# Side-chain requirements of a minibinder against a Sphingopyxis DUF3077 protein

The target is a DUF3077 domain-containing protein from Sphingopyxis, and the sequence used may be a single domain of it. Its site is a mostly helical surface that mixes hydrophobic and charged side chains. An 89-residue minibinder meets this surface chiefly through its β-strands.

Target sequence: MIVLNPTDSPFLQFDVVHCAHERALILLDTAQEAACFAKDGMEPGKAQDRAFADAMCILTVAHEYLTAIDKAMGQIQANIAKGAGS

Starting binder sequence: ESILERLNSERPFNIEVEDDGEILRFRLEIFLGTAPEGRAVWLARRIDDPERLYVAVVSIDDDGQPLASLYAVNDSGPIFAPFSEIPDQ

The two are predicted to dock like this:
């Protein structure tokens, strides 16, 4: 999902994280719209169930992106701290 | 290769769906992940209107029919349709 090259500068590593962050935002916006459409725009039935399931699926993937982003930000912070202390 | 193998390959591929009598063509460009129920999430674009980004949720139903849900960013209602893979242009 996110692979940082440990020899890249923190600035290059941030560009990788920024791309993942943009994808996470698109996924969260889409999950929210799918859930709202299912709740407010559909009758009970298979189509509504599918739209809620889609929203949950998209949200699951968005959460995985955010988890990977948090880990990657920690790695970048550690890289910056080592450079400052050396 | 089967539809399931295509979904799991993570390689971009093109699909065709019918929506209200109109044939729409998408390229599934970037695989984003799989949910626990075997649904695959992709970023996709219309082949004929590539400036519009979609999130596609792709699955196989109980009868083995490949299904797609396509959600346009900031647009009206999703497309829910079975799909067929089409060749690269």
């Amino acid at each position: 999902m996110i692979v940082l090259n440990p020899t890249d500068s923190p600035f290059l590593q941030f560009d990788v994280v920024h791309c993942a962050h943009e994808r996470a935002l698109i996924l969260l916006d889409t999950a929210q719209e799918a859930a709202c459409f299912a709740k407010d725009g559909m009758e009970p039935g298979k189509a509504q169930d599918r739209a809620f399931a889609d929203a949950m699926c998209i949200l699951t993937v968005a959460h995985e992106y955010l988890t990977a982003i948090d880990k990657a930000m920690g790695q970048i912070q550690a890289n910056i701290a080592k450079g400052a202390g050396s | 290769e089967s539809i399931l193998e295509r979904l799991n390959s993570e390689r971009p591929f093109n699909i065709e769906v019918e929506d209200d009598g109109e044939i729409l063509r998408f390229r599934l460009e970037i695989f984003l992940g799989t949910a626990p129920e075997g649904r695959a999430v992709w970023l996709a674009r219309r082949i004929d209107d590539p400036e519009r980004l979609y999130v596609a949720v792709v699955s196989i139903d109980d009868d083995g029919q490949p299904l797609a849900s396509l959600y346009a960013v900031n647009d009206s209602g999703p497309i829910f349709a079975p799909f067929s893979e089409i060749p690269d242009q």

All structures and binding effects described here are predictions from computer models, not measurements. Each design makes one replacement in the binder and is compared with the best design so far.

## Strands facing the target's R50, D54 and C57

The first design carries R39W in strand 3, where the arginine rests against the target's C57. R39W is predicted to leave binding about unchanged, and it is not kept. The tryptophan spreads across the target's R50, A53 and C57. The binder's V57 and S59 gain hydrogen bonds to R50 while its L67 loses contact there, so the rearrangement appears to bring no net benefit.

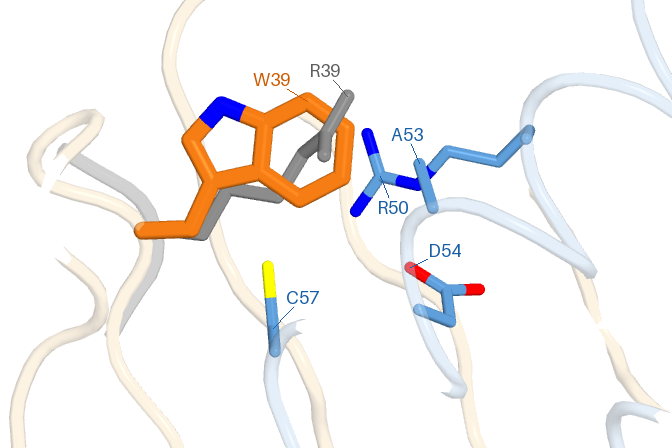
R39W is shown with the target's R50, A53, D54 and C57, with the old side chain in gray, the new one in orange and target residues in blue. Dashes in these pictures mark polar contacts in a single prediction; the text goes by what most predictions agree on, which may be fewer bonds.

Y71F removes a hydroxyl from strand 5, where the tyrosine touches the target's T30, A34 and D54 and forms a hydrogen bond with D54. Adding Y71F to the binder should make little difference to binding, and the tyrosine stays. Phenylalanine loses the hydrogen bond but keeps the packing and reaches the target's I58, which suggests that the hydroxyl is dispensable.

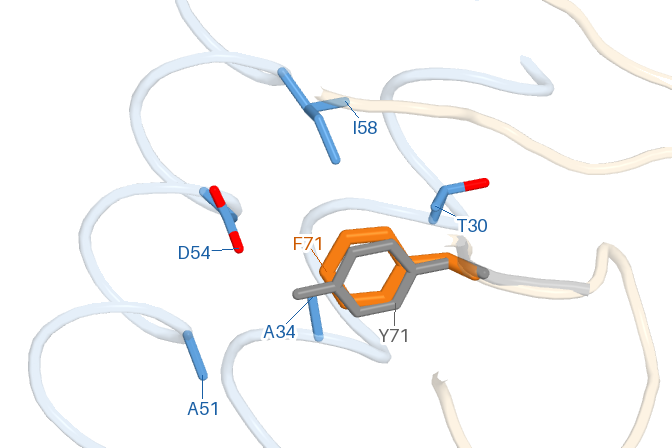
Y71F is shown with the target's T30, A34, D54 and I58.

F80Y adds a hydroxyl in strand 6, where the phenylalanine lies against the target's M42, R50 and A51. In the F80Y variant, the modelled interaction is preserved, and the replacement is not retained. Tyrosine still meets M42 and R50 and exchanges A51 for the target's F37. Either aromatic ring seems able to cover this patch.

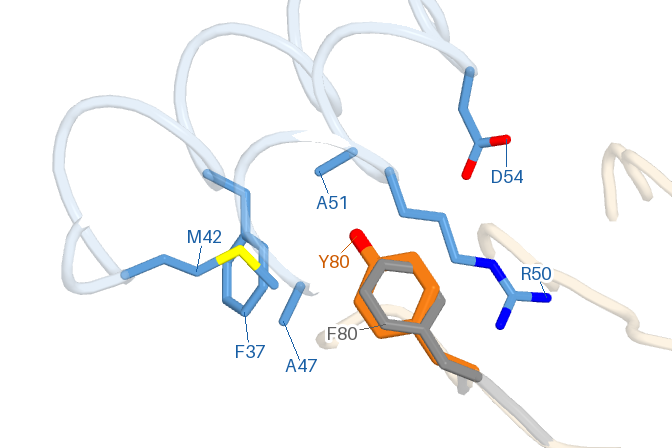
F80Y is shown with the target's F37, M42, R50 and A51.

## Strand 2 at the target's R23

I30E places an acid where isoleucine leans on the target's R23. The modelled interface after I30E is plausibly more stable, and this becomes the best design so far. The glutamate forms a salt bridge with R23. Isoleucine can offer an arginine only nonpolar contact, so pairing with its positive charge is the likely source of the gain.

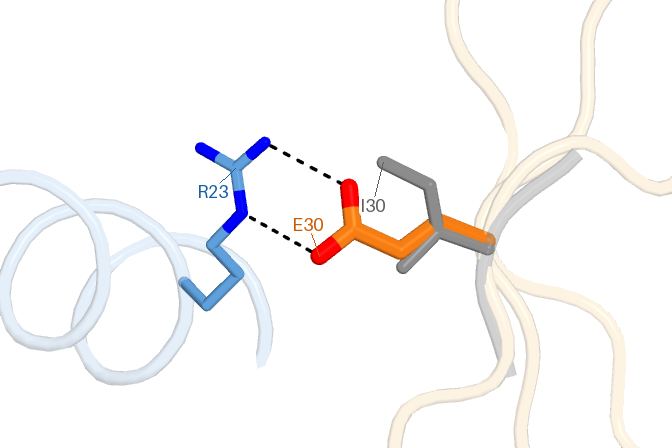
I30E is shown with the target's R23.

## Strands over the target's T30

With E30 in place, Y71Q replaces the tyrosine that spans the target's T30, A34 and D54 and hydrogen-bonds to D54. Here Y71Q lowers predicted binding and is discarded. Glutamine touches only T30. The binder's S69 loses its hydrogen bond to the target's R50, and its F80 separates from the target's M42 and A47. A new salt bridge from the binder's R39 to D54 apparently does not compensate.

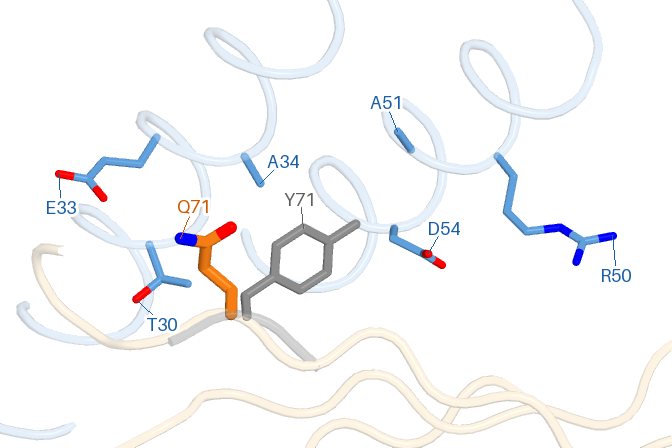
Y71Q is shown with the target's T30, A34, R50 and D54.

Y71V puts a small, branched side chain in place of the same tyrosine, over the target's T30, A34 and D54. Y71V is expected to leave binding much as it is, and it is not adopted. Like glutamine, valine reaches only T30, and the same S69 and F80 contacts disappear. However, the binder's L53 now meets the target's I26, and its V57 meets the target's C57. These contacts may offset the losses. Since phenylalanine and valine are both tolerated, hydrophobic character may matter more here than a ring.

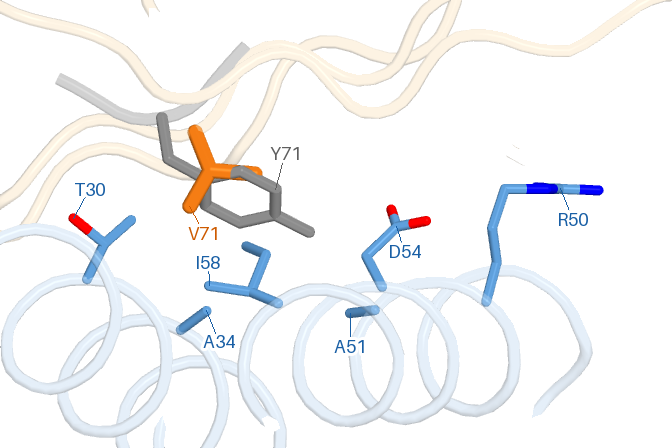
Y71V is shown with the target's T30, A34, D54 and I58.

V55Y enlarges a strand 4 residue that sits among the target's L27, T30 and I58. Adding V55Y should make binding much weaker, so valine remains. The tyrosine contacts the target's I26, L27 and T30 but not I58. The binder's L32 shifts from L27 to the target's R23, its F80 loses the target's A47, and its R39 pairs with the target's D54. The ring is probably too large for the space between the helices and disturbs the surrounding fit.

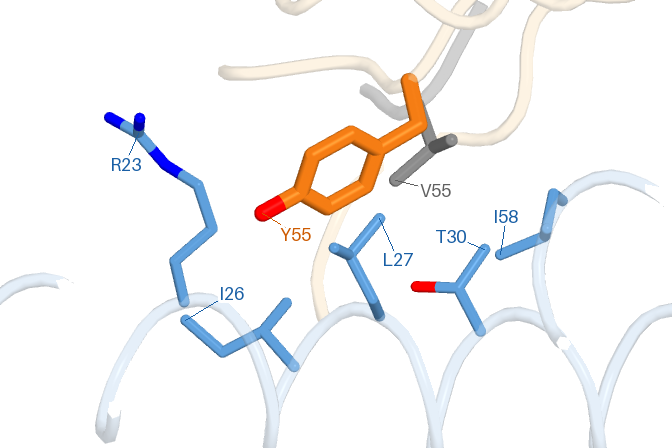
V55Y is shown with the target's I26, L27, T30 and I58.

## Positions near the target's R50, C57 and Y65

S59P alters a strand 4 serine that has no persistent contact with the target. In the S59P variant, the predicted interaction is maintained, and the replacement is not carried forward. Proline makes no lasting contact either, although the backbone of the binder's L67 gains a hydrogen bond to the target's R50. Proline often disrupts strands, but this peripheral position seems to accommodate it.

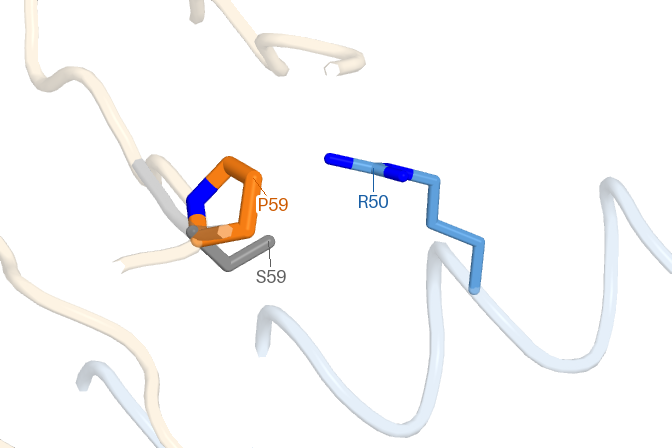
S59P is shown with the target's R50.

R39M removes the charge from the binder side chain that rests on the target's C57. The computed interface after R39M is plausibly as stable as before, and arginine is retained. Methionine keeps the C57 contact. As with tryptophan, the result suggests that this position needs no positive charge.

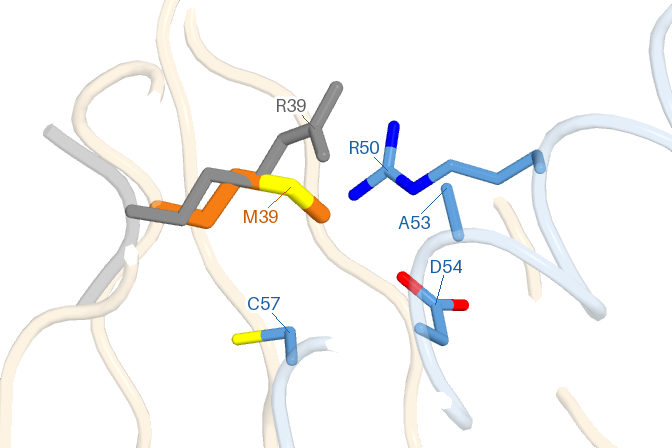
R39M is shown with the target's A53, D54 and C57.

L32Y changes a strand 2 leucine that touches the target's L27 and Y65 and makes a backbone hydrogen bond to Y65. Here L32Y reduces predicted binding and is dropped. Tyrosine keeps both neighbors and extends to the target's R23, but the hydrogen bond is absent. The longer, more rigid side chain may fit this hydrophobic patch less well than leucine.

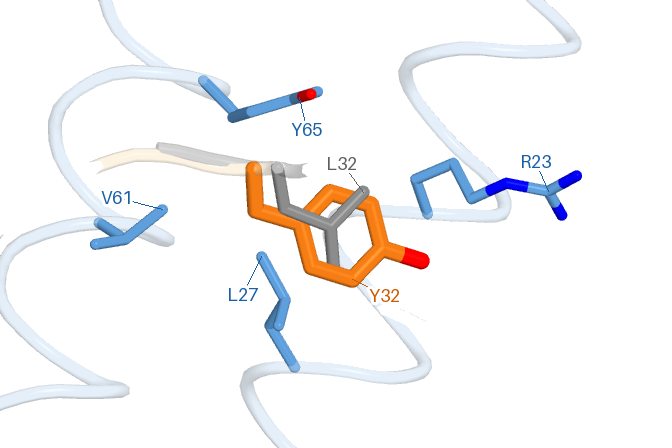
L32Y is shown with the target's R23, L27 and Y65.

## The loop and strand at the target's F37 and M42

G77K adds a side chain to a loop glycine that only grazes the target's F37. G77K is predicted to strengthen binding, and it joins I30E in the best design so far. The lysine lies against F37, and the binder's neighboring S76 comes into contact with it too. Lysine's hydrocarbon stretch can cover an aromatic ring, so fuller burial of F37 is a likely explanation. No salt bridge is involved in these new contacts.

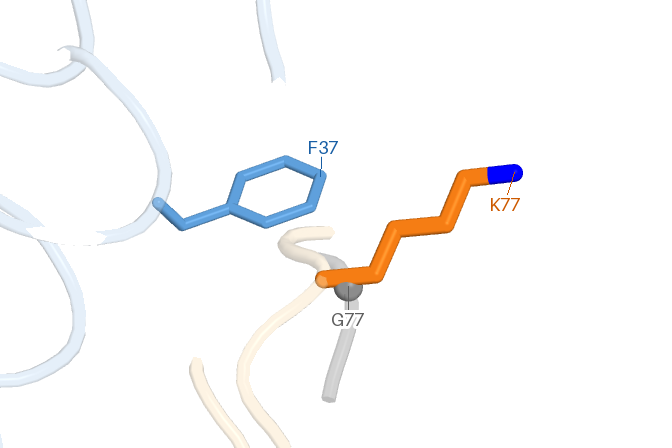
G77K is shown with the target's F37.

F80R introduces a positive charge where phenylalanine nestles among the target's M42, A47, R50 and A51. Adding F80R should make binding weaker, and it is rejected. The arginine touches only R50, bringing like charges together. The binder's A68 and S69 lose their hydrogen bonds to R50, and its P78 leaves M42, although its Y71 gains the target's I58. Because tyrosine is tolerated here, charge repulsion and lost aromatic packing are the probable causes.

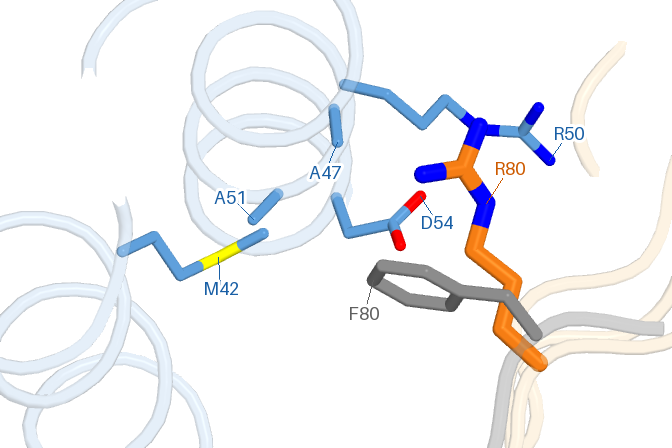
F80R is shown with the target's M42, A47, R50 and A51.

## Strands along the target helix from R50 to Y65

R39K swaps one basic residue for another at the binder's contact with the target's C57. In the R39K variant, the modelled interaction holds steady, and arginine again stays. Lysine also rests on C57. Every side chain tried here reaches that cysteine, so nonpolar contact may be all the position supplies.

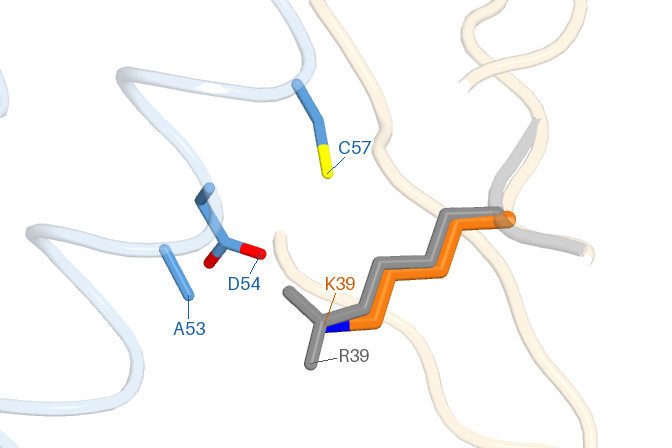
R39K is shown with the target's A53, D54 and C57.

L32Y is next made in the binder carrying I30E+G77K, where the leucine touches the target's L27 and Y65. The predicted interface after L32Y is plausibly less stable, and leucine is kept. Tyrosine again contacts the target's R23, L27 and Y65. This time the leucine has no backbone hydrogen bond to lose, so a poorer side-chain fit is the more consistent explanation for both results.

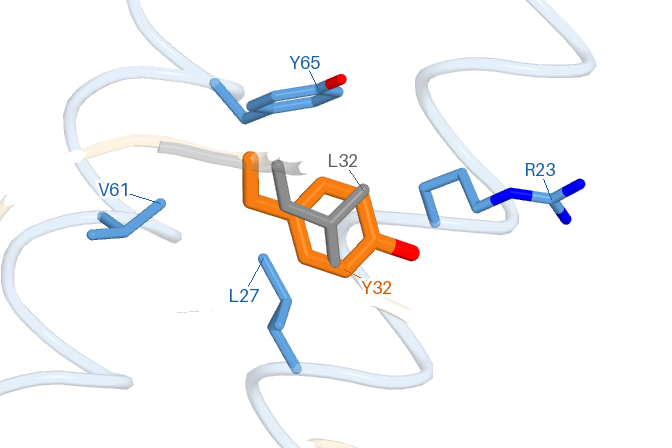
L32Y in the I30E+G77K binder is shown with the target's R23, L27 and Y65.

A68Q lengthens a strand 5 residue whose backbone forms a hydrogen bond with the target's R50. Here A68Q lowers computed binding and is not taken forward. The hydrogen bond survives, glutamine adds no contact, and the binder's P78 loses the target's M42. These small differences do not clearly explain the decline.

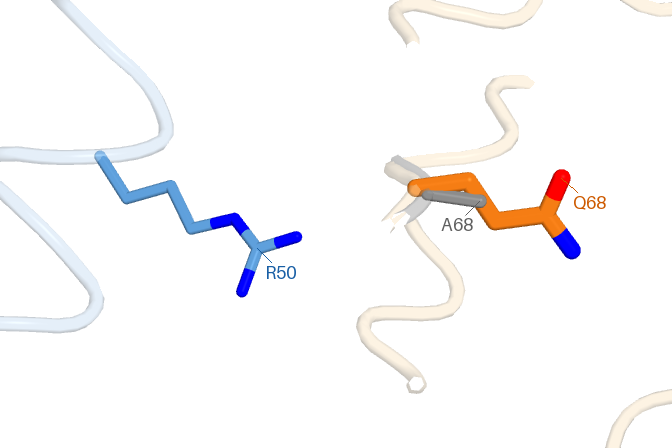
A68Q is shown with the target's R50.

A35V enlarges a strand 2 alanine that touches the target's C57. A35V is predicted to leave binding essentially unchanged, and alanine stays. Valine keeps C57 and also reaches the target's T60. There seems to be room for the added bulk but little benefit from it.

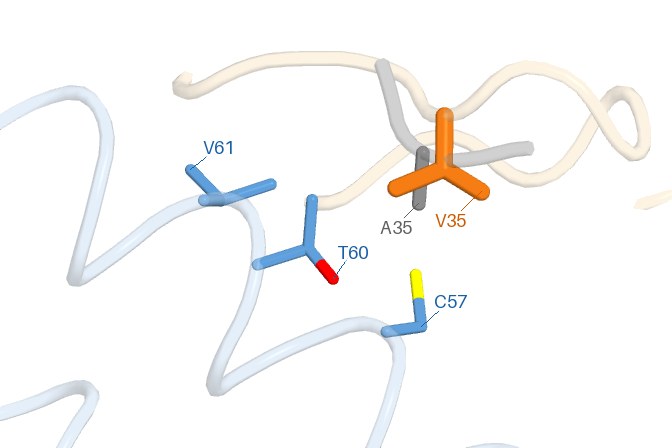
A35V is shown with the target's C57, T60 and V61.

## The complete interface

The best design overall carries I30E+G77K. It is predicted to bind far better than the starting binder, and its interface is modelled with confidence.

Final binder sequence: ESILERLNSERPFNIEVEDDGEILRFRLEEFLGTAPEGRAVWLARRIDDPERLYVAVVSIDDDGQPLASLYAVNDSKPIFAPFSEIPDQ

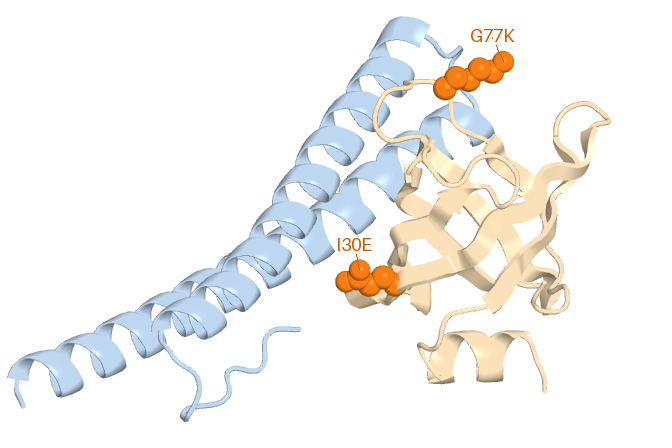
The whole final complex is shown with the target in pale blue, the binder in pale orange and the side chains that differ from the start as orange spheres.

The predictions favor a hydrophobic sheet surface with well-matched contacts at its margins. The binder's L32, V41, V55 and V57 together cover the target's L27, T30, I58, V61 and Y65, and positions 32 and 55 favor their aliphatic residues over tyrosine. Position 71 accepts tyrosine, phenylalanine or valine over the target's T30. Position 80 favors an aromatic ring beside the target's M42 and R50, while A68 and S69 supply hydrogen bonds to R50.

At the margins, the predictions favor glutamate at binder position 30 to pair with the target's R23, and lysine at position 77 to cover the target's F37. Binder positions 35, 39 and 59 tolerate the replacements tried without a predicted gain. The choices to avoid are tyrosine at 32 and especially at 55, glutamine at 68 or 71, and arginine at 80, next to the positive charge of the target's R50.